The target is a STAS/SEC14 domain-containing protein from Acidobacteriota.

Target sequence: MYKFSEEFVVETGFLRVTTRGEFALDELFGFIGRVKAEAEAADRDRIMIDSSEIEGILTEADRFQGGQKVAEVFAGEMKVVWIMPADQITKLGEMAAVNRGADFLVTASQDEALKWLLED

Starting nanobody, numbered sequentially along the chain: QVQLAESGGGLVQPGGSLRLSCSASGGNGDFVYMGWYRQAPGKQRELVASILLKPKELTNYADSVKGRFTISRDNVEKRVYLEMNNLKPEDTAVYYCNAVYEGKEYWGQGTQVTVSS

Backbone model:
Amino acid sequence: MYKFSEEFVVETGFLRVTTRGEFALDELFGFIGRVKAEAEAADRDRIMIDSSEIEGILTEADRFQGGQKVAEVFAGEMKVVWIMPADQITKLGEMAAVNRGADFLVTASQDEALKWLLED
Amino acid sequence: QVQLAESGGGLVQPGGSLRLSCSASGGNGDFVYMGWYRQAPGKQRELVASILLKPKELTNYADSVKGRFTISRDNVEKRVYLEMNNLKPEDTAVYYCNAVYEGKEYWGQGTQVTVSS
């Protein structure tokens, strides 16, 4: 098992965040805060979180709480796409965030993520 | 403690219909999420349909069931339903109810749906 890690790359028009390893819900909340801070520092209001290689299992309760946190941090301010392995997408986190006003998508497709993120 | 019980499964011919029910007991608060998952032999468990209840009601469906299945709930009783129409052999699976309540998730025991010509 790998420790959770994150890497930030400032792209033209958005911030790319790549994550690997395994993390608990508490690490997820801290991570979301760090992403917001890094996006502000880089003057980016569009964020791609690439977790296609993330390990570990979130419960539906974890996904719900994560979606609440995404909305708390980003709603009304930033557009965020989160790339996840297809077998880990249940849409609960996306639904919870969008239902609370976030401009947010969860997808397994790198191409869909980029296209969606750069749309107006 | 919250317990979930599924019912309504059975054997049905292709093109037929079934209604699954999931009832929750042991909770006194608001459920925030309820969903149906299924698992066919030799396959991974997959989402079928789900409903997020608050702050606004939202539903979600797997592409393979859109237009054929409908998730709904009974506000008076803590139940969620899955109306399954135009059933196909590939819908054959054990169907599980899932709920999120007070920061925890719960699963039912499952109910068998068999669609056989």
């Amino acid at each position: 098992m790998y420790k959770f890690s994150e890497e930030f790359v400032v792209e033209t028009g958005f911030l790319r965040v790549t994550t690997r390893g395994e993390f608990a819900l508490d690490e997820l909340f801290g991570f979301i805060g760090r992403v917001k801070a890094e996006a502000e520092a880089a003057d980016r209001d569009r964020i791609m979180i690439d977790s296609s290689e993330i390990e570990g299992i979130l419960t539906e309760a974890d996904r719900f709480q994560g979606g609440q946190k995404v909305a708390e941090v980003f709603a009304g301010e930033m557009k965020v796409v989160w790339i996840m392995p297809a077998d880990q997408i249940t849409k609960l986190g996306e639904m919870a965030a969008v239902n609370r006003g976030a401009d947010f998508l969860v997808t397994a497709s790198q191409d869909e993520a980029l296209k969606w993120l750069l749309e107006d | 403690q919250v317990q979930l019980a599924e019912s309504g499964g059975g054997l049905v011919q292709p093109g037929g219909s079934l209604r699954l029910s999931c009832s929750a007991s042991g909770g006194n608060g608001d459920f925030v999420y309820m969903g149906w998952y299924r698992q066919a032999p030799g396959k991974q468990r997959e989402l079928v349909a789900s409903i997020l209840l608050k702050p606004k009601e939202l539903t979600n469906y797997a592409d393979s069931v859109k237009g054929r299945f409908t998730i709904s709930r009974d506000n008076v009783e803590k139940r969620v339903y899955l109306e399954m129409n135009n059933l196909k052999p590939e819908d054959t699976a054990v169907y599980y109810c899932n709920a999120v309540y007070e920061g925890k998730e719960y699963w039912g025991q499952g109910t068998q749906v068999t669609v056989s010509s």

All structures and binding effects described here come from computation, not measurement.

## Candidate 1

Is the nanobody with K56T and V100R a gain, a loss or neutral for binding?

Prediction: A loss. In the starting design, binder K56 makes a backbone hydrogen bond with target N99, and V100 in CDR3 rests against target E60 and A61. The variant cannot be placed reliably. Arginine may be too long for the valine's space, but either swap could be responsible.

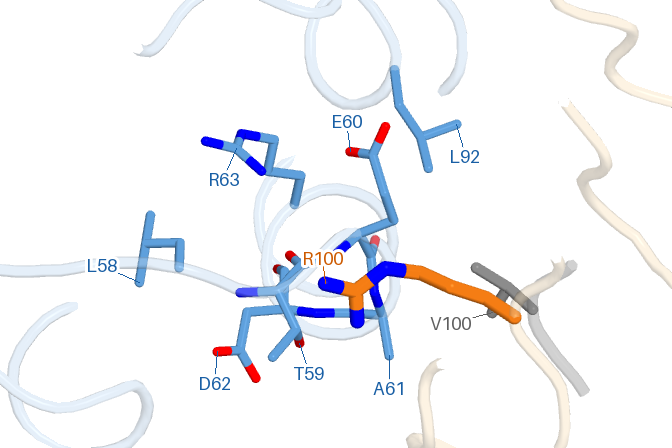
V100R overlaid on the earlier pose near target E60 and A61, with the old side chain gray, the new one orange and target residues blue. Only one of the repeated predictions is pictured each time, with dashes for its possible hydrogen bonds; the text goes by what most predictions agree on, which may be fewer bonds.

## Candidate 2

What are Y33R and L52S likely to do to binding?

Prediction: Likely diminish it. Binder Y33 in CDR1 covers target L92, while L52 in CDR2 meets target F64, M95, A96 and N99. No dependable pose emerges, but charged and small polar side chains plausibly suit this mostly hydrophobic patch poorly.

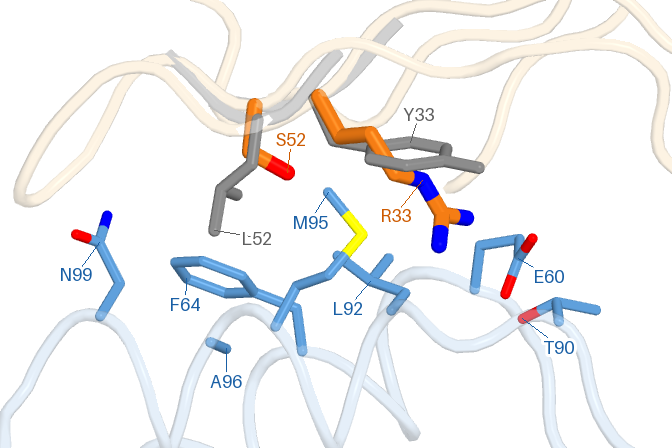
Y33R and L52S overlaid on the earlier pose, near target F64, L92 and M95.

## Candidate 3

Do Y33L and V100T do anything to binding at all?

Prediction: Yes, they are expected to weaken it. Leucine removes the binder's aromatic ring beside target L92, and threonine adds a hydroxyl where valine meets target E60 and A61. Either might loosen the packing, though the new contacts are uncertain. The starting design stays.

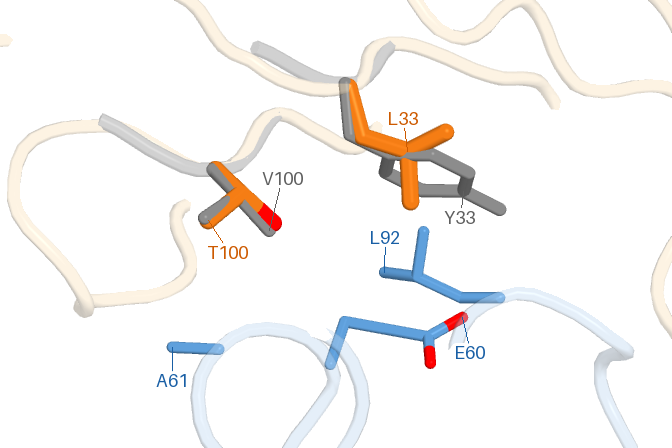
Y33L and V100T overlaid on the earlier pose, near target E60, A61 and L92.

## Candidate 4

Would K54E compromise the binder's hold on the target?

Prediction: Unlikely; the modelled hold tightens. In CDR2, K54 makes a backbone hydrogen bond to target N99, whereas E54 makes them to both N99 and R100. Replacing a positive charge with a negative one near the target's arginine probably helps. K54E is carried forward.

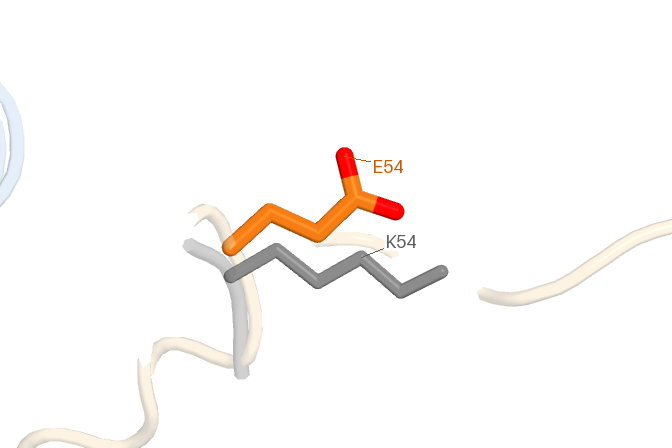
K54E, with no target residue close enough to be drawn.

## Candidate 5

Do P55Y and G103N undermine what the best design so far does well?

Prediction: No, they are predicted to build on it. Binder Y55 lies against target N99 and R100 as proline does, but offers a broader surface. In CDR3, G103 only grazes target A61 and Q65, while N103 settles against Q65. Elsewhere, binder Y33 gains packing and a hydrogen bond with target E60, and binder E54 reaches target F64. Both swaps are kept, their separate contributions unknown.

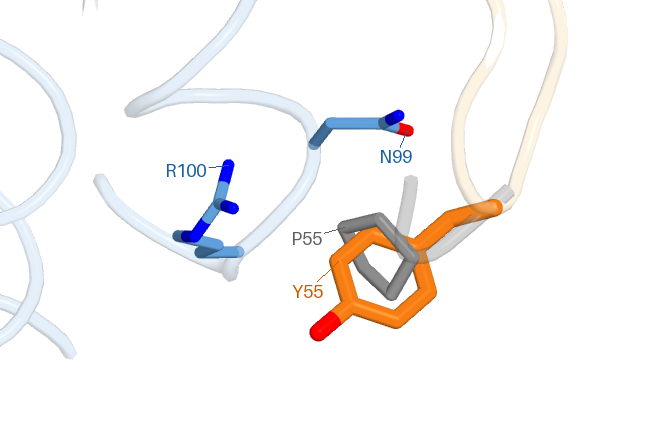
P55Y beside target N99 and R100.

## Candidate 6

Label the variant with E54F, V100L and N103G: gain, loss or neutral for binding?

Prediction: A large loss. By now binder E54 forms a salt bridge with target R100, which phenylalanine cannot make. Glycine removes the side chain touching target Q65, and leucine changes the shape facing target E60 and A61. With no trustworthy pose, the damage cannot be apportioned.

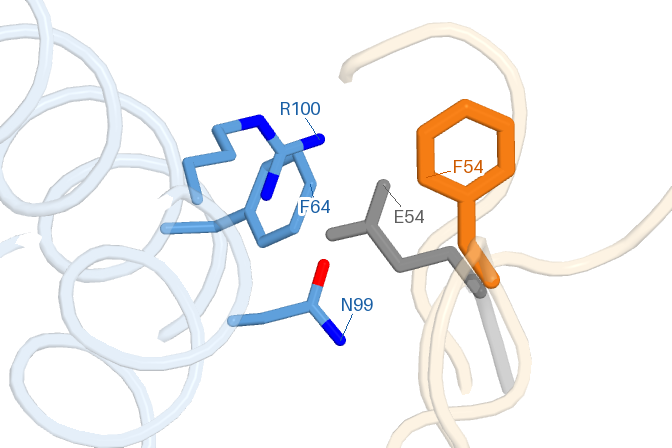
E54F beside target F64, N99 and R100.

## Candidate 7

What's V32A likely to do to binding?

Prediction: Likely nothing. This CDR1 position touches target F64 with either side chain, so valine's extra methyl groups appear dispensable. The best design so far retains V32.

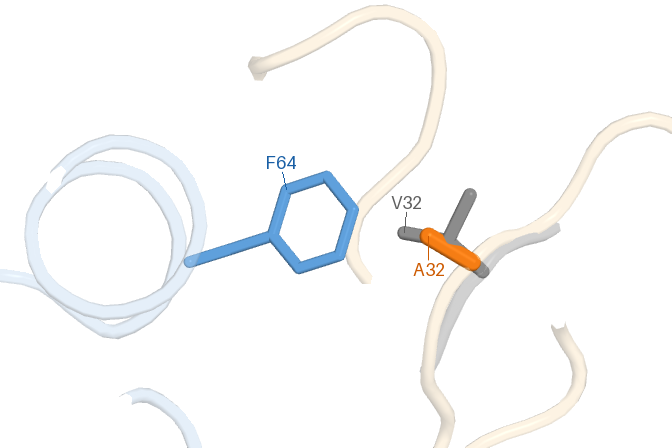
V32A beside target F64.

## Candidate 8

Does Y33F do anything to binding at all?

Prediction: Not really; it is computed to be about neutral. Binder F33 loses tyrosine's hydrogen bond to target E60 but still lies against E60 and L92, suggesting that the ring matters more than the hydroxyl. Y33 stays.

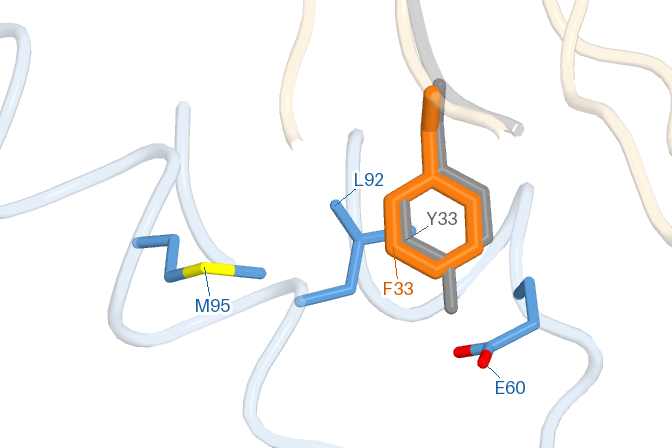
Y33F near target E60, L92 and M95.

## Candidate 9

Would E54P, N103G and K104E compromise the binder's hold?

Prediction: Yes, the predicted hold is far weaker. Proline gives up the charge that pairs with target R100 and may distort CDR2, while glycine gives up the side chain against target Q65. Binder K104 only brushes target A61, so its part is unclear. The variant has no reliable pose to settle the matter.

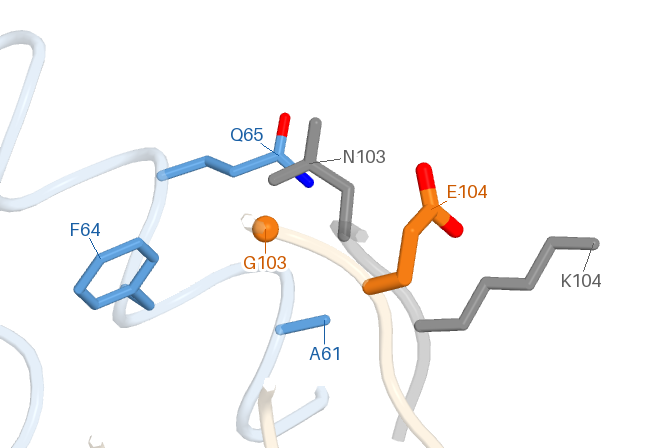
N103G and K104E near target A61, F64 and Q65.

## Candidate 10

Does E54F alone undermine the best design so far?

Prediction: Yes, it severely undermines predicted binding. Binder E54 touches target F64, makes a backbone hydrogen bond to N99 and pairs with R100. Phenylalanine might seem a good partner for target F64, yet the variant cannot be placed with confidence. Since glutamate also outperforms lysine, its negative charge is probably what counts.

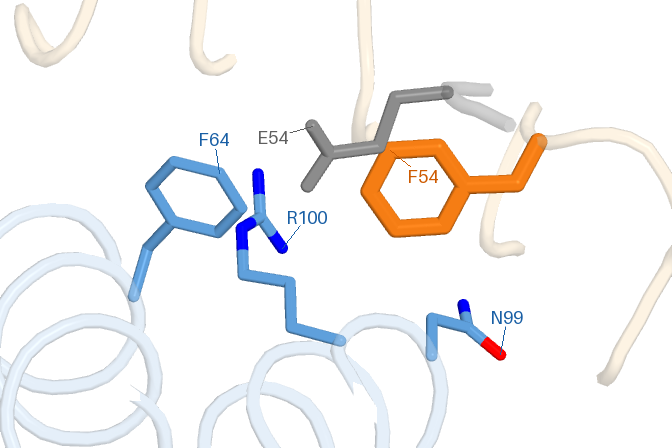
E54F near target F64, N99 and R100.

## Candidate 11

Are K56N and L58M together a gain, a loss or neutral for binding?

Prediction: A gain. In CDR2, N56 preserves the backbone hydrogen bond to target N99, and M58 lies against target M95 and N99 just as leucine does. Flexible methionine may fit more comfortably, but the unchanged contacts do not explain the result. Both swaps are carried forward.

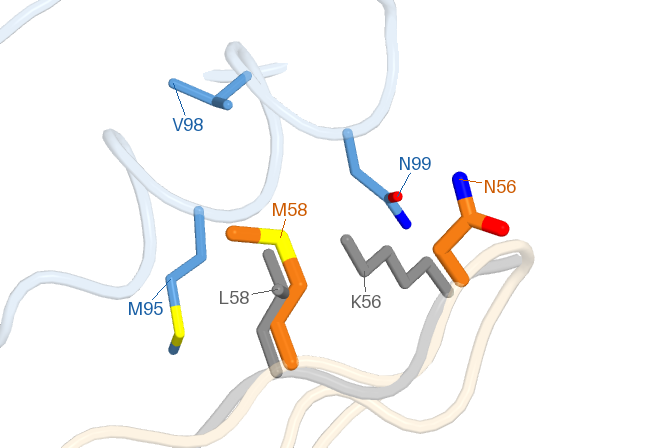
K56N and L58M near target M95, V98 and N99.

## Candidate 12

What are V32A, L53F and V100I likely to do to binding?

Prediction: Likely enhance it. Binder I100 keeps valine's contacts with target E60 and A61 and adds F64. Binder A32 still touches target F64, and position 53 in CDR2 has no lasting contact before or after. Binder E105 gains a hydrogen bond to the backbone of target A61 but leaves T59, and binder Y33 stops packing against target E60. Isoleucine's extra carbon is a plausible cause, though it is not tested alone. All three swaps are kept.

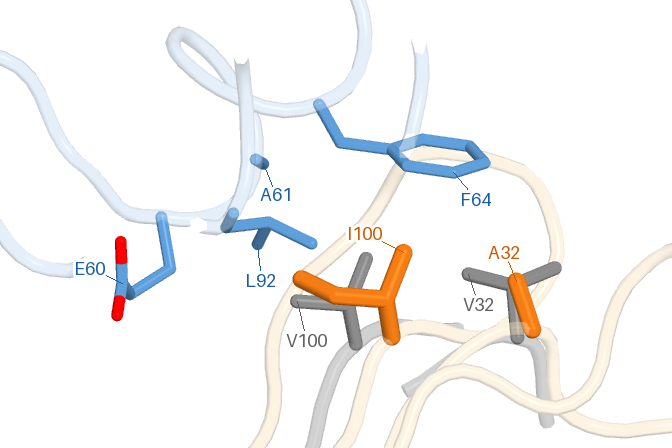
V32A and V100I near target E60, A61, F64 and L92.

## Candidate 13

Do S50F and I100R do anything to binding at all?

Prediction: Yes, they are expected to weaken it greatly. Binder S50 in CDR2 hardly reaches target M95, while binder I100 fits against target E60, A61 and F64. Both replacements are bulkier, and no convincing pose results. Arginine at binder position 100 again accompanies a loss, despite the negative charge of target E60 nearby.

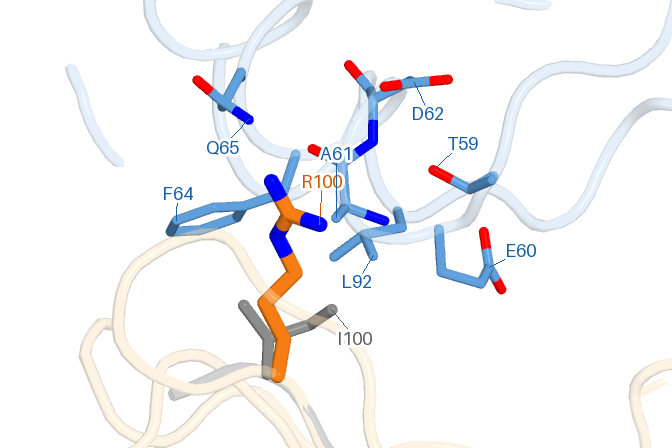
I100R overlaid on the earlier pose, near target E60, A61 and F64.

## Candidate 14

Would S50F alone compromise the binder's hold?

Prediction: Yes, the modelled hold weakens. Binder F50 gains packing with target L92 and M95, and binder E105 with target E60, while binder L52 trades target N99 for L92. The added contacts do not explain a loss; perhaps the ring crowds its neighbors. The drop is milder than in candidate 13, suggesting that I100R does harm of its own there. S50 stays.

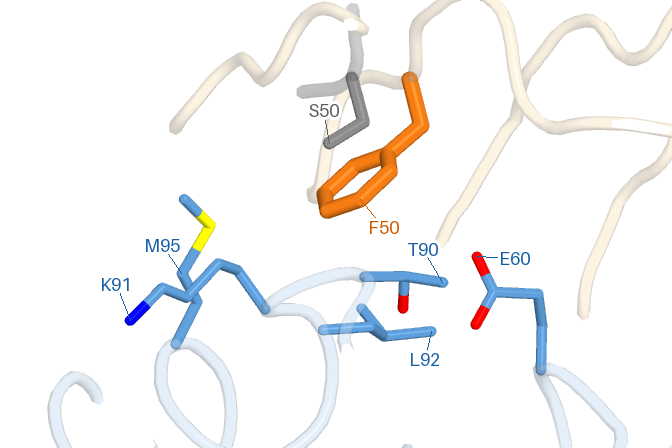
S50F near target T90, K91, L92 and M95.

## Candidate 15

Do Y33L, L52V and E105P undermine what the best design so far does well?

Prediction: Yes, predicted binding falls sharply. The swaps remove the binder's ring beside target L92 and shorten its side chain against target F64, M95 and N99. In CDR3, proline cannot reproduce the hydrogen bonds from E105 to the backbone of target E60 and A61. Any of these could matter, and the new pose is uncertain.

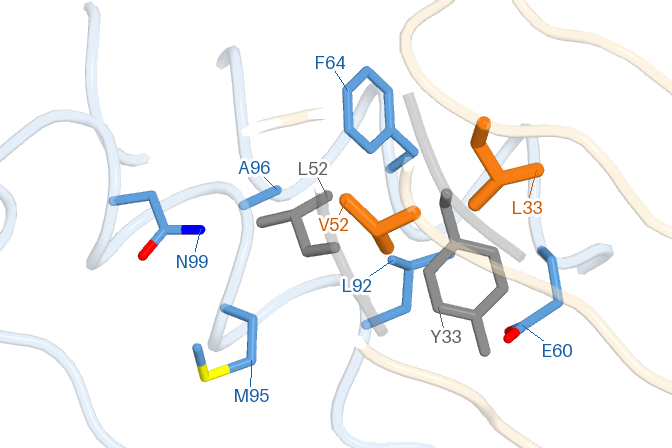
Y33L and L52V near target F64, L92, M95 and N99.

## Candidate 16

Label N98A: gain, loss or neutral for binding?

Prediction: A gain. Binder N98 in CDR3 only skims target E60, and A98 makes no persistent contact. However, binder Y33 now reaches target M95, and binder I100 reaches target L92. The smaller side chain may let these neighbors settle closer. N98A is kept.

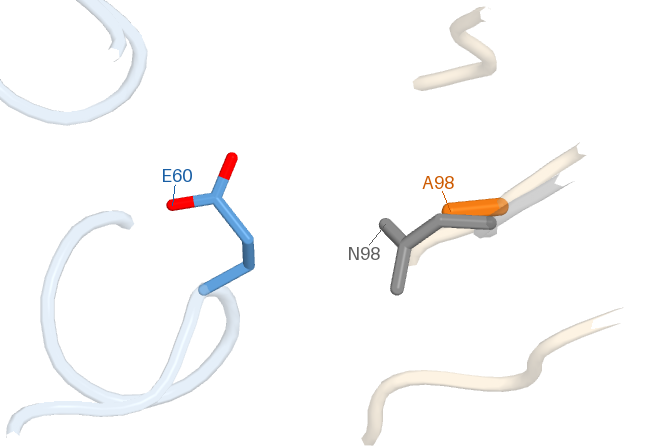
N98A near target E60.

## What this target wants

Candidate 16 is the best design overall, with a confidently modelled interface and far better predicted binding than the start. It carries V32A, L53F, K54E, P55Y, K56N, L58M, N98A, V100I and G103N.

Final sequence: QVQLAESGGGLVQPGGSLRLSCSASGGNGDFAYMGWYRQAPGKQRELVASILFEYNEMTNYADSVKGRFTISRDNVEKRVYLEMNNLKPEDTAVYYCAAIYENKEYWGQGTQVTVSS

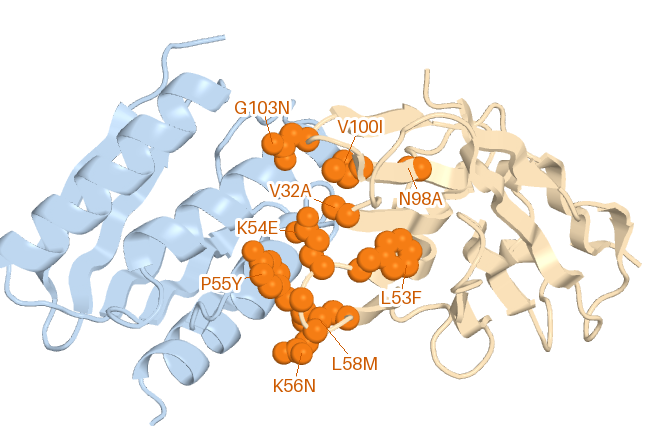
The final complex, with the target pale blue, the binder pale orange and side chains that differ from the start as orange spheres.

The predictions favor hydrophobic cover for target F64, L92 and M95, supplied by an aromatic ring at binder position 33, leucine at 52, methionine at 58 and isoleucine at 100. Alanine suffices at 32.

Around that patch, they favor glutamate at binder position 54 to pair with target R100. The best model also sets binder Y55 and N56 against target N99, binder N103 against target Q65, and binder Y37 and E105 in hydrogen bonds with target E60. Of the retained swaps, only K54E and N98A show a benefit in isolation.

The predictions disfavor lysine or phenylalanine at binder position 54 and phenylalanine at 50. Less certainly, because these swaps come in groups, they disfavor arginine at 100, losing the ring at 33, shrinking L52 and proline at 105. At binder positions 50 and 98, the smaller side chain fares better even though it touches the target less.